# A nanobody against a DinB-like protein from Chloroflexota

A tryptophan in a loop is the landmark of this site on the target, a DinB-like domain-containing protein from Chloroflexota. Beyond it lie helices bearing histidines and glutamates, and a cluster of arginines. All structures and binding outcomes here come from computation, with nothing measured.

Target sequence: MSRIDFVTGAPEKYAHLVEALATVATRLRATVEGKRDAELRREPEGAWSAHHVLAHMAVFAQRNGVFIHQMGTMSDPERLPFDEEVETKTWMGKPAASLIDMIEEEIGRTVAFLSHTPDASWGRPGKIRGARRSLRQQVESHGNHMAEHIEQIRTVLATK

Starting nanobody: QVQLVESGGGLVQAGDSLRLSCAASGRGFRSYSMAWFRQAPGKEREFVAAISWNGDSTYYADSVRGRFTISKDNAKNTVNLRMNSLKSEDTAIYYCAAGLFFSGDGFDDPDGKTYWGQGTQVTVSS

Co-folded model of the target and the binder:
Amino acid sequence: MSRIDFVTGAPEKYAHLVEALATVATRLRATVEGKRDAELRREPEGAWSAHHVLAHMAVFAQRNGVFIHQMGTMSDPERLPFDEEVETKTWMGKPAASLIDMIEEEIGRTVAFLSHTPDASWGRPGKIRGARRSLRQQVESHGNHMAEHIEQIRTVLATK
Amino acid sequence: QVQLVESGGGLVQAGDSLRLSCAASGRGFRSYSMAWFRQAPGKEREFVAAISWNGDSTYYADSVRGRFTISKDNAKNTVNLRMNSLKSEDTAIYYCAAGLFFSGDGFDDPDGKTYWGQGTQVTVSS
């Protein structure tokens, strides 16, 4: 029987959360297909460029990927604070294709980890600045975060 | 950065309506989701309402659901909070906030950049 690309050893009740992450890079590539660098870097009035959004996504793909791994392997880990604005600015120095490759690599590691995560582990706790959440909640939030930014990119590229 | 300026606060009677406005400006402000928070004396700041960056989704604290309405006016670059059926418990300083990702009762990632206005006082007398 063929497995879906992200089906895990966990019960199927979490498979949709892993799928939401697993499709991010493919959706990003489709969204930016055929766009020149200048189009990706264009900032419509009052909005981030698509390139800026990609850099932001790459920061969080790495940071949340590491934290998700920690939540699955460590006792009640806390995600260390970081300066999102500074890190995003640094990553904006990379071409869009490189940013998408980085997002794919980081999310691929997260998906591979989650694909082998037992059912009981999806309830494990972790904290961000003292606010507690479960692994399930963090994975769901990460997927929703990525999906929202894909829509931002699509909207910016459609704006004249 | 993003700059936020609230207006519309004041003294009203219980049962009255009031409309708060938040003017947004600065680089990238349209890419931010917008929210209202409030802080009563001696209490922690609490979530009131939020609207997604594109206006498609709205969220409300249980204490205000059905009474308050958040909306976005892209032509004026403002986010508005229409407050109906005001109660003394609604007395607080109301803050406008902008953040990159919102998921329920606050901005999802506190390490993401959040911008705050100066606040506007709402006082509801009984």

Numbering runs sequentially along each chain and follows no antibody scheme. At the start, the binder's CDR1 lies along the target loop containing Trp48, CDR2 rests against the helix carrying Glu151, and CDR3 reaches across His145 toward Arg79 and Arg129. Each mutant is built on the current lead and compared with it.

## The target's Arg133 and Trp48

The first mutant puts aspartate in place of the binder's Ser103 and threonine in place of Asp108, and it is predicted to bind more tightly. Ser103 has no lasting contact, whereas Asp103 forms a salt bridge with the target's Arg133 and takes over the hydrogen bond to Ser141 that Asp108 supplied. Thr108 makes no stable contact, but the binder's Phe107 settles against the target's Ile128 and Arg133. Bringing a carboxylate to the arginine plausibly helps, although the replacements are not tested separately. Both carry forward.

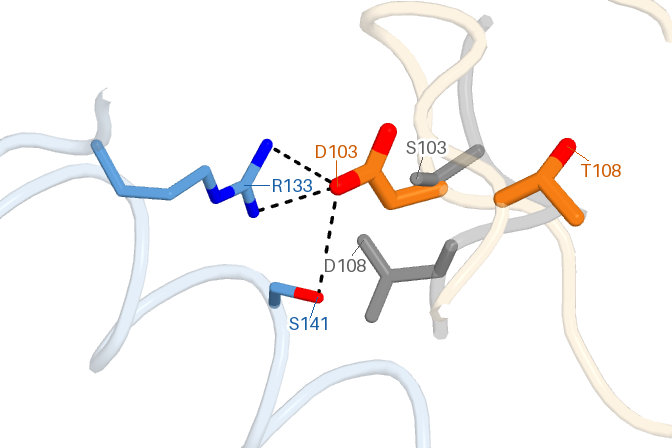
Aspartate at binder position 103 and threonine at 108, with the target's Arg133 and Ser141; in close-ups, old side chains are gray, new ones orange and target residues blue. Only one of the repeated predictions is pictured each time, with dashes for its possible hydrogen bonds; some don't hold up in repeat predictions, and the text doesn't count them.

With aspartate in place of Ser31, the binder is expected to grip far more loosely than the current lead. The serine nestles against the target's Trp48 and hydrogen-bonds to its backbone, while its own backbone bonds to the target's Gln152. The mutant yields no reliable bound structure, so we can only infer that a larger, charged group fits this snug polar spot badly.

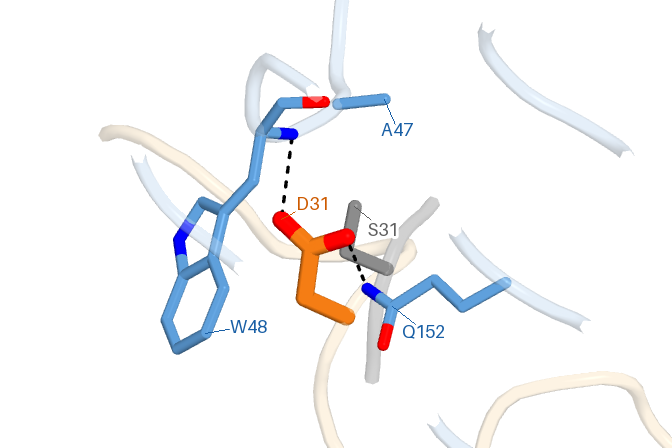
Aspartate in place of binder Ser31, with the target's Ala47, Trp48 and Gln152.

## Behind the contact surface

Arginine in place of the binder's Asp56, together with isoleucine in place of Gly99, is modelled as beneficial. Neither position holds a consistent contact with the target before or after, so the contacts do not explain the gain. An effect on loop shape or overall charge is conceivable. This mutant becomes the current lead.

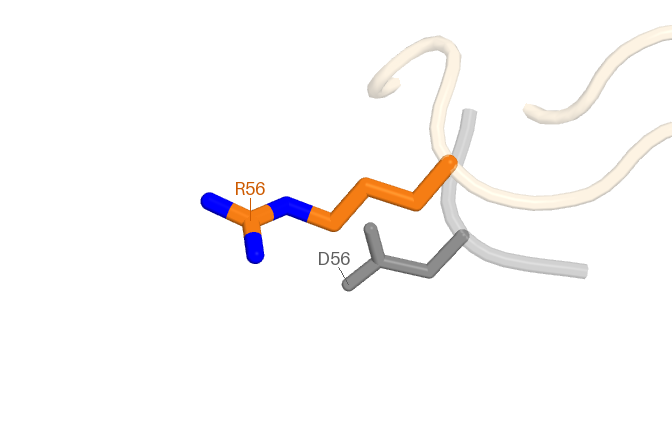
Arginine in place of binder Asp56, with no target residue near enough to draw.

## CDR3 and its flanking contacts

Once tryptophan is introduced in place of Phe101, the predicted interaction strengthens. The phenylalanine lies against Asn144, His145 and Glu148 on a target helix. The indole keeps these contacts and extends to Ser141, while the neighbouring binder residue, Leu100, picks up the target's Glu84. The larger ring probably covers this stretch of helix more completely, and Trp101 is kept.

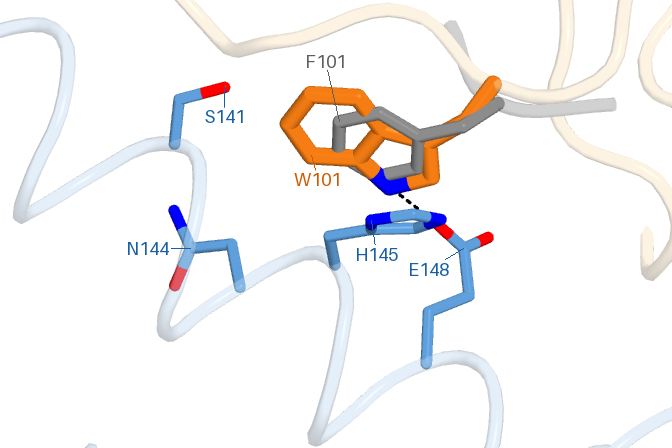
Tryptophan in place of binder Phe101, with the target's Ser141, Asn144, His145 and Glu148.

There is reason to expect weaker binding with phenylalanine in place of Tyr32 and glutamate in place of Asp103. Phe32 still leans on the target's Trp48, and Glu103 preserves the interactions with Arg133 and Ser141. Only the contact between binder Leu100 and target Glu84 disappears. That explains little, and either the missing hydroxyl or the longer acid could be responsible. The current lead stands.

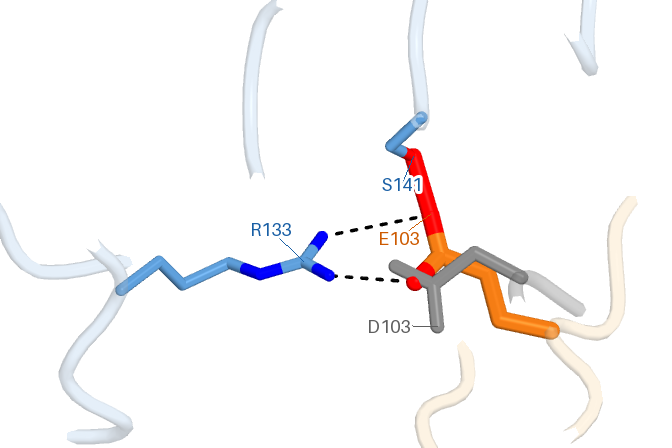
Glutamate in place of binder Asp103, with the target's Arg133 and Ser141.

With serine in place of Asp103 and asparagine in place of Asp111, the binder is predicted to bind much less tightly. Ser103 loses the target's Arg133 and only grazes Ser141. Asn111 stays against the target's Pro81 and Phe82, but the salt bridges to Arg79 and Arg129 give way to a hydrogen bond with Arg79, and the backbone link to Glu84 goes. The binder's Asp105 pairs with Arg133 without rescuing the mutant. This basic patch appears to need real charge, though the loss cannot be divided between the replacements.

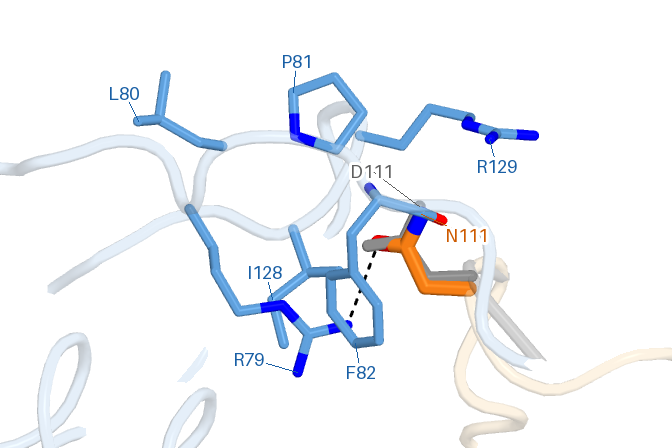
Asparagine in place of binder Asp111, with the target's Arg79, Leu80, Pro81, Phe82, Ile128 and Arg129.

Aspartate in place of Phe29, combined with glutamine in place of Trp101, gives far weaker computed binding than the current lead. Asp29 keeps the backbone hydrogen bond to the target's Gly46 but no longer covers that residue, and the binder's Arg30 lets go of the target's Glu45 and Ala47. Gln101 hydrogen-bonds to the target's His145 and touches Phe60, but abandons Ser141, Asn144 and Glu148. Binder Asp105 again pairs with target Arg133. These smaller polar groups seem unable to make up for the lost aromatic surface.

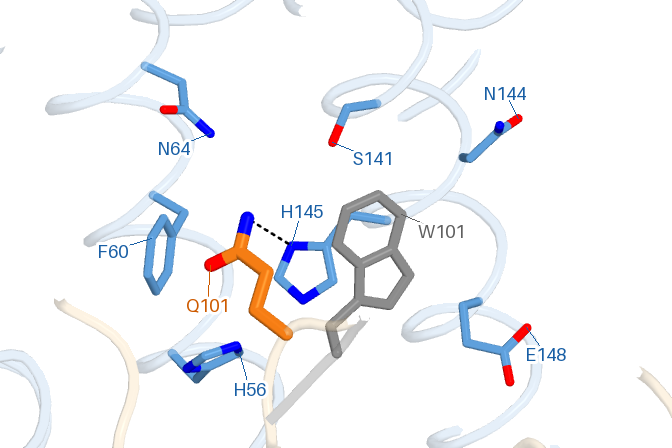
Glutamine in place of binder Trp101, with the target's His56, Phe60, Asn64, Ser141, Asn144, His145 and Glu148.

Given threonine in place of Phe29 and histidine in place of Lys113, the binder should, by prediction, hold the target far more loosely. His113 retains the lysine's contact with the target's Glu85 and adds a hydrogen bond. Thr29, like Asp29, keeps only its backbone bond to the target's Gly46, and binder Arg30 again loses Glu45 and Ala47. The repetition suggests that the phenyl ring supports the shape of CDR1, although Phe29 is never replaced alone.

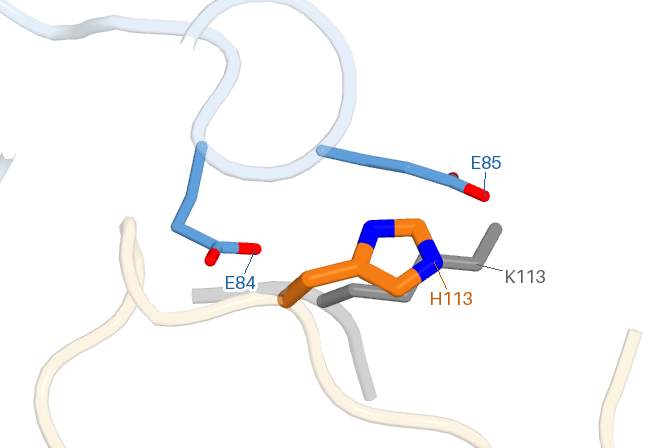
Histidine in place of binder Lys113, with the target's Glu84 and Glu85.

Glutamate in place of Asp109, with phenylalanine in place of Tyr115, is predicted to be very harmful. Asp109 rests on the target's Phe60 and pairs with Arg79, whereas Glu109 manages only a backbone hydrogen bond to Arg129. Phe115 loses the tyrosine's faint touch on the target's Glu85. Elsewhere, binder Asp103 loses its salt bridge to Arg133, and Phe107 leaves Ile128. The longer acid may unsettle the whole loop despite its unchanged charge, but the lost hydroxyl could also contribute.

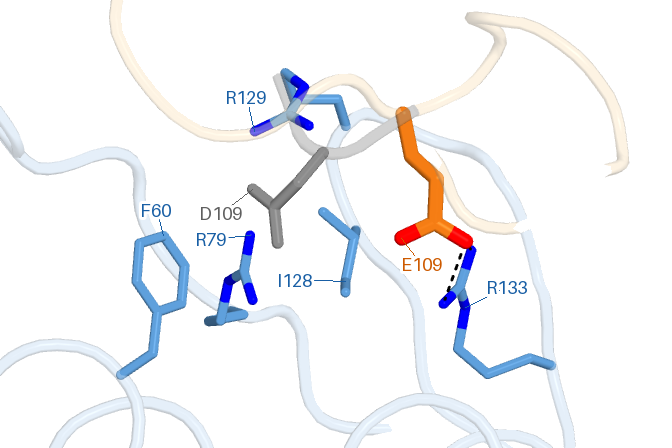
Glutamate in place of binder Asp109, with the target's Phe60, Arg79, Ile128, Arg129 and Arg133.

When tyrosine goes in place of Asp111, the modelled interaction weakens. The aspartate's ties to the target's Arg79, Arg129, Pro81, Phe82 and Glu84 vanish, and the ring lies instead against Phe60 and His145, hydrogen-bonding to Ser141. The binder's Phe107 and Asp109 lose contacts too. Here position 111 is changed alone, and the result suggests that new aromatic contact does not repay the loss of a compact acid among the arginines.

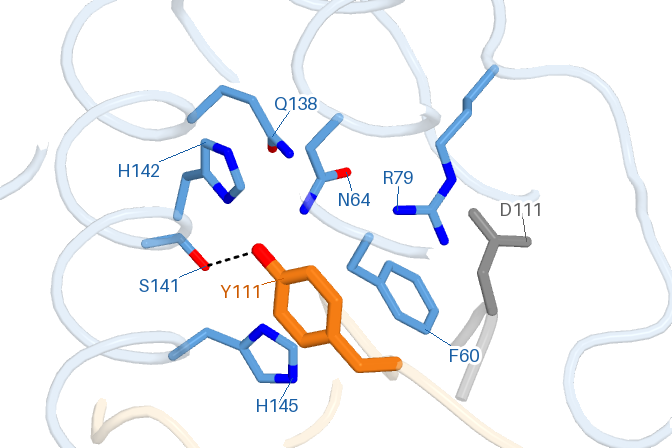
Tyrosine in place of binder Asp111, with the old binder laid onto the new pose and the target's Phe60, Asn64, Arg79, Gln138, Ser141, His142 and His145 drawn.

## The acidic surfaces facing CDR1 and CDR2

There is reason to expect that arginine in place of Gly28 makes binding weaker. The glycine only brushes the target's Gly46, Ala47 and Trp48. Arginine forms a salt bridge with Glu43 and lies along Ala47, Trp48 and His52, while binder Asp105 pairs with Arg133. However, the binder's Arg30 loses Glu45 and Ala47, as in the Phe29 mutants. Glycine may permit a backbone shape that is worth more than the added contacts.

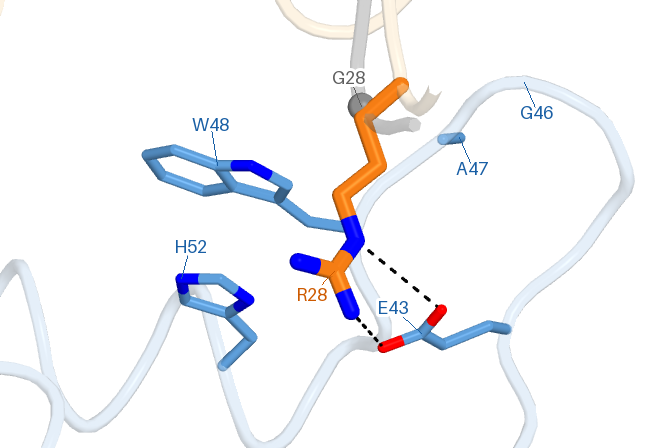
Arginine in place of binder Gly28, with the target's Glu43, Gly46, Ala47, Trp48 and His52.

With serine in place of Trp53 and asparagine in place of Gly112, predicted binding falls sharply. In the current lead, Trp53 spreads over the target's Glu148, Glu151, Gln152 and Thr155 and hydrogen-bonds to Glu148, all of which serine gives up. Asn112 exchanges a glancing contact with the target's Glu84 for one with Phe60, and binder Leu100 also loses Glu84. New salt bridges from binder Arg56 to target Glu151 and from Asp105 to Arg133 do not compensate. The missing indole is a likely contributor.

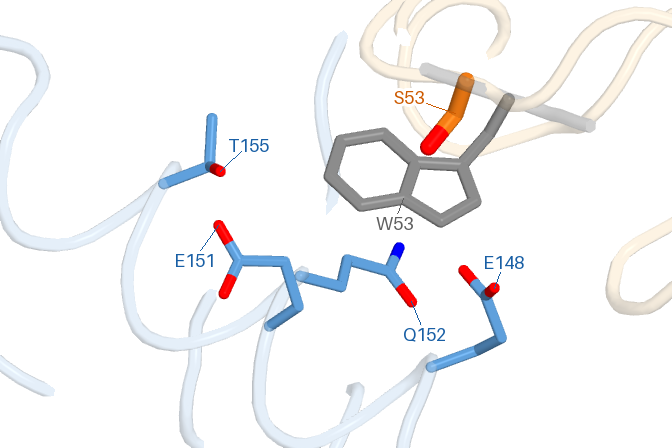
Serine in place of binder Trp53, with the target's Glu148, Glu151, Gln152 and Thr155.

The mutant with glutamate in place of Arg27 and the current lead are computed to bind about equally. A salt bridge with the target's Glu43 becomes a close approach of like charges, with no evident cost. Perhaps this pair is exposed enough for water to screen it. The current lead keeps its arginine.

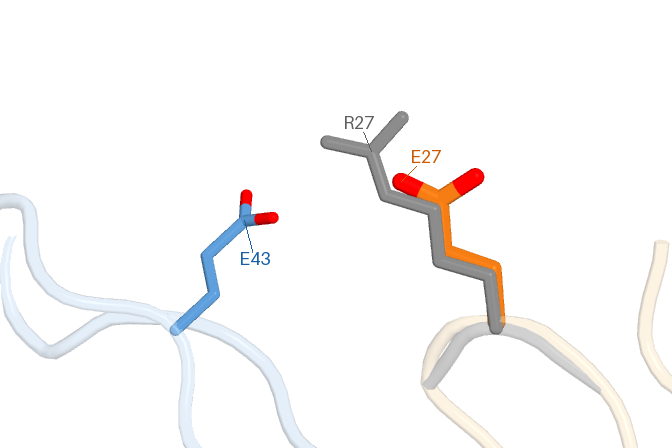
Glutamate in place of binder Arg27, with the target's Glu43.

Once arginine stands in place of Trp53, the expected grip is far looser. Arg53 pairs with the target's Glu148 and still touches Gln152, but leaves Glu151 and Thr155 uncovered. The binder's Ser31 and Asp103 also lose their hydrogen bonds to Gln152 and Ser141, respectively. Taken with the serine mutant, this suggests that the helix, acidic as it is, favors a broad ring over a complementary charge.

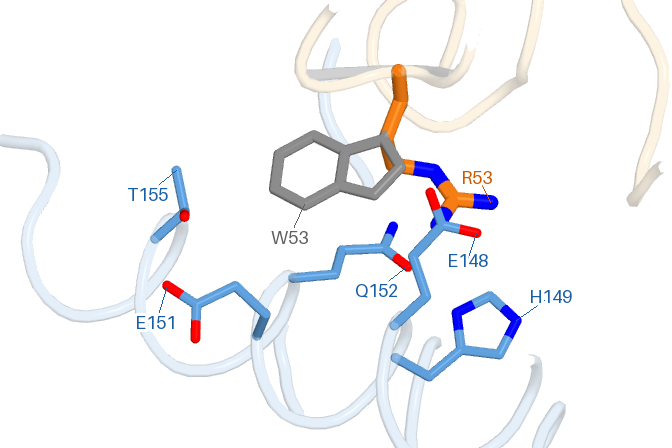
Arginine in place of binder Trp53, with the target's Glu148, His149, Glu151, Gln152 and Thr155.

## Around the target's Glu84 and Trp48

Valine in place of Leu100, along with leucine in place of Pro110, is predicted to be harmful. The shorter valine keeps the target's Trp48 and His56 but misses Glu84. Pro110 sits against the target's Ile128 and Arg129, whereas leucine merely skims Arg129. The flanking binder residues Asp109 and Asp111 lose Phe60 and Pro81, respectively, so proline may hold this turn in shape. Salt bridges gained from binder Asp105 to Arg133 and from Lys113 to Glu85 are not enough.

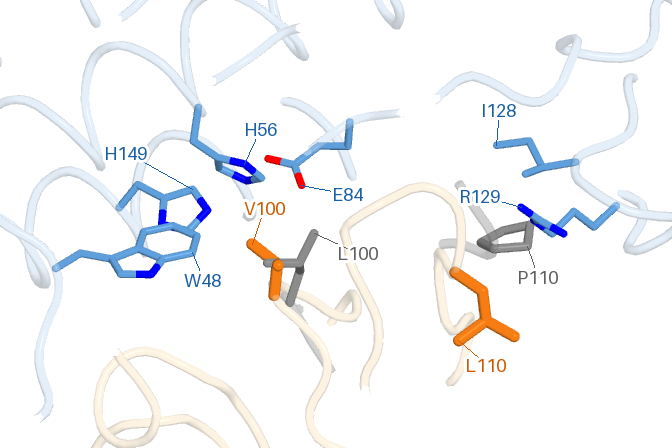
Valine at binder position 100 and leucine at 110, with the target's Trp48, His56, Glu84, Ile128, Arg129 and His149.

With asparagine in place of Gly112 and glycine in place of Lys113, the computed interaction weakens. Asn112 again reaches the target's Phe60, which binder Asp109 now loses. Gly113 gives up the lysine's contact with the target's Glu85 and hardly reaches Glu84, while binder Asp105 once more pairs with Arg133. Competition for Phe60 and removal of the lysine side chain are both plausible causes.

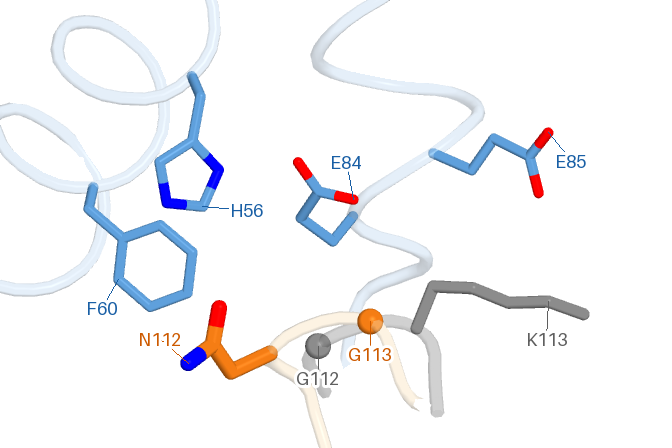
Asparagine at binder position 112 and glycine at 113, with the target's His56, Phe60, Glu84 and Glu85.

Proline in place of Ser31, together with phenylalanine in place of Tyr32, is expected to make binding much weaker. Pro31 touches the target's Gln152 but loses the serine's hydrogen bonds, and neither new residue holds Trp48. Binder Leu100 also loses Glu84, and the salt bridges gained by Asp105 and Lys113 do not offset the damage. Proline has neither a hydroxyl nor a backbone NH to donate, which fits a need for small, hydrogen-bonding serine here, though Phe32 may share the blame.

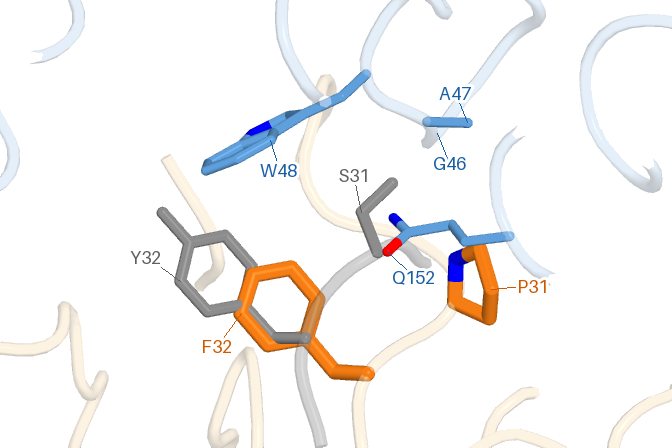
Proline at binder position 31 and phenylalanine at 32, with the target's Gly46, Ala47, Trp48 and Gln152.

## The assembled interface

The best design overall carries Arg56, Ile99, Trp101, Asp103 and Thr108. It is predicted to bind far better than the starting nanobody, and its interface is modelled with confidence. In that model, binder Asp105 pairs with the target's Arg136 and rests against Gln137.

Final nanobody: QVQLVESGGGLVQAGDSLRLSCAASGRGFRSYSMAWFRQAPGKEREFVAAISWNGRSTYYADSVRGRFTISKDNAKNTVNLRMNSLKSEDTAIYYCAAILWFDGDGFTDPDGKTYWGQGTQVTVSS

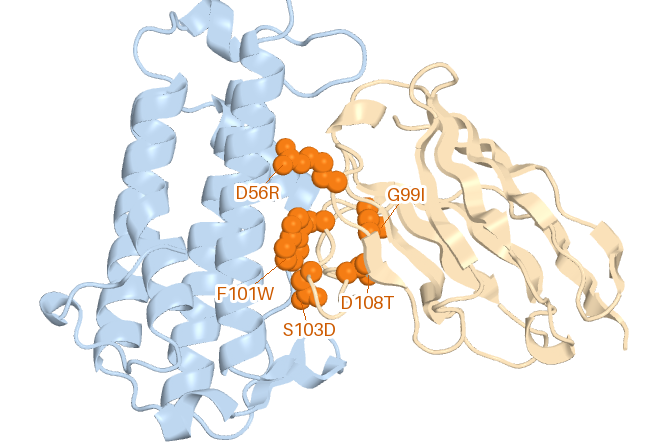
The whole final complex, with the target pale blue, the binder pale orange and the side chains that differ from the start as orange spheres.

The predictions favor broad aromatic side chains on the target helix running from Ser141 to Thr155, with tryptophan at binder positions 53 and 101. Against the target's Arg79, Arg129 and Arg133 they favor short acids at binder positions 103, 109 and 111, with Pro110 in the turn and Phe107 against Ile128.

Along the target's Trp48 loop, they favor an intact CDR1, with glycine at 28, an aromatic at 29, Arg30 bonded to the target backbone and a small hydrogen-bonding serine at 31. Tyr32, Leu100, Gly112 and Lys113 are best retained, although the evidence comes only from paired replacements. Binder position 27 tolerates either charge.

The changes to avoid are those that shrink the aromatics, neutralize or lengthen the CDR3 acids, or crowd CDR1. In these models, an extra salt bridge does not make up for disturbing the close fit around it.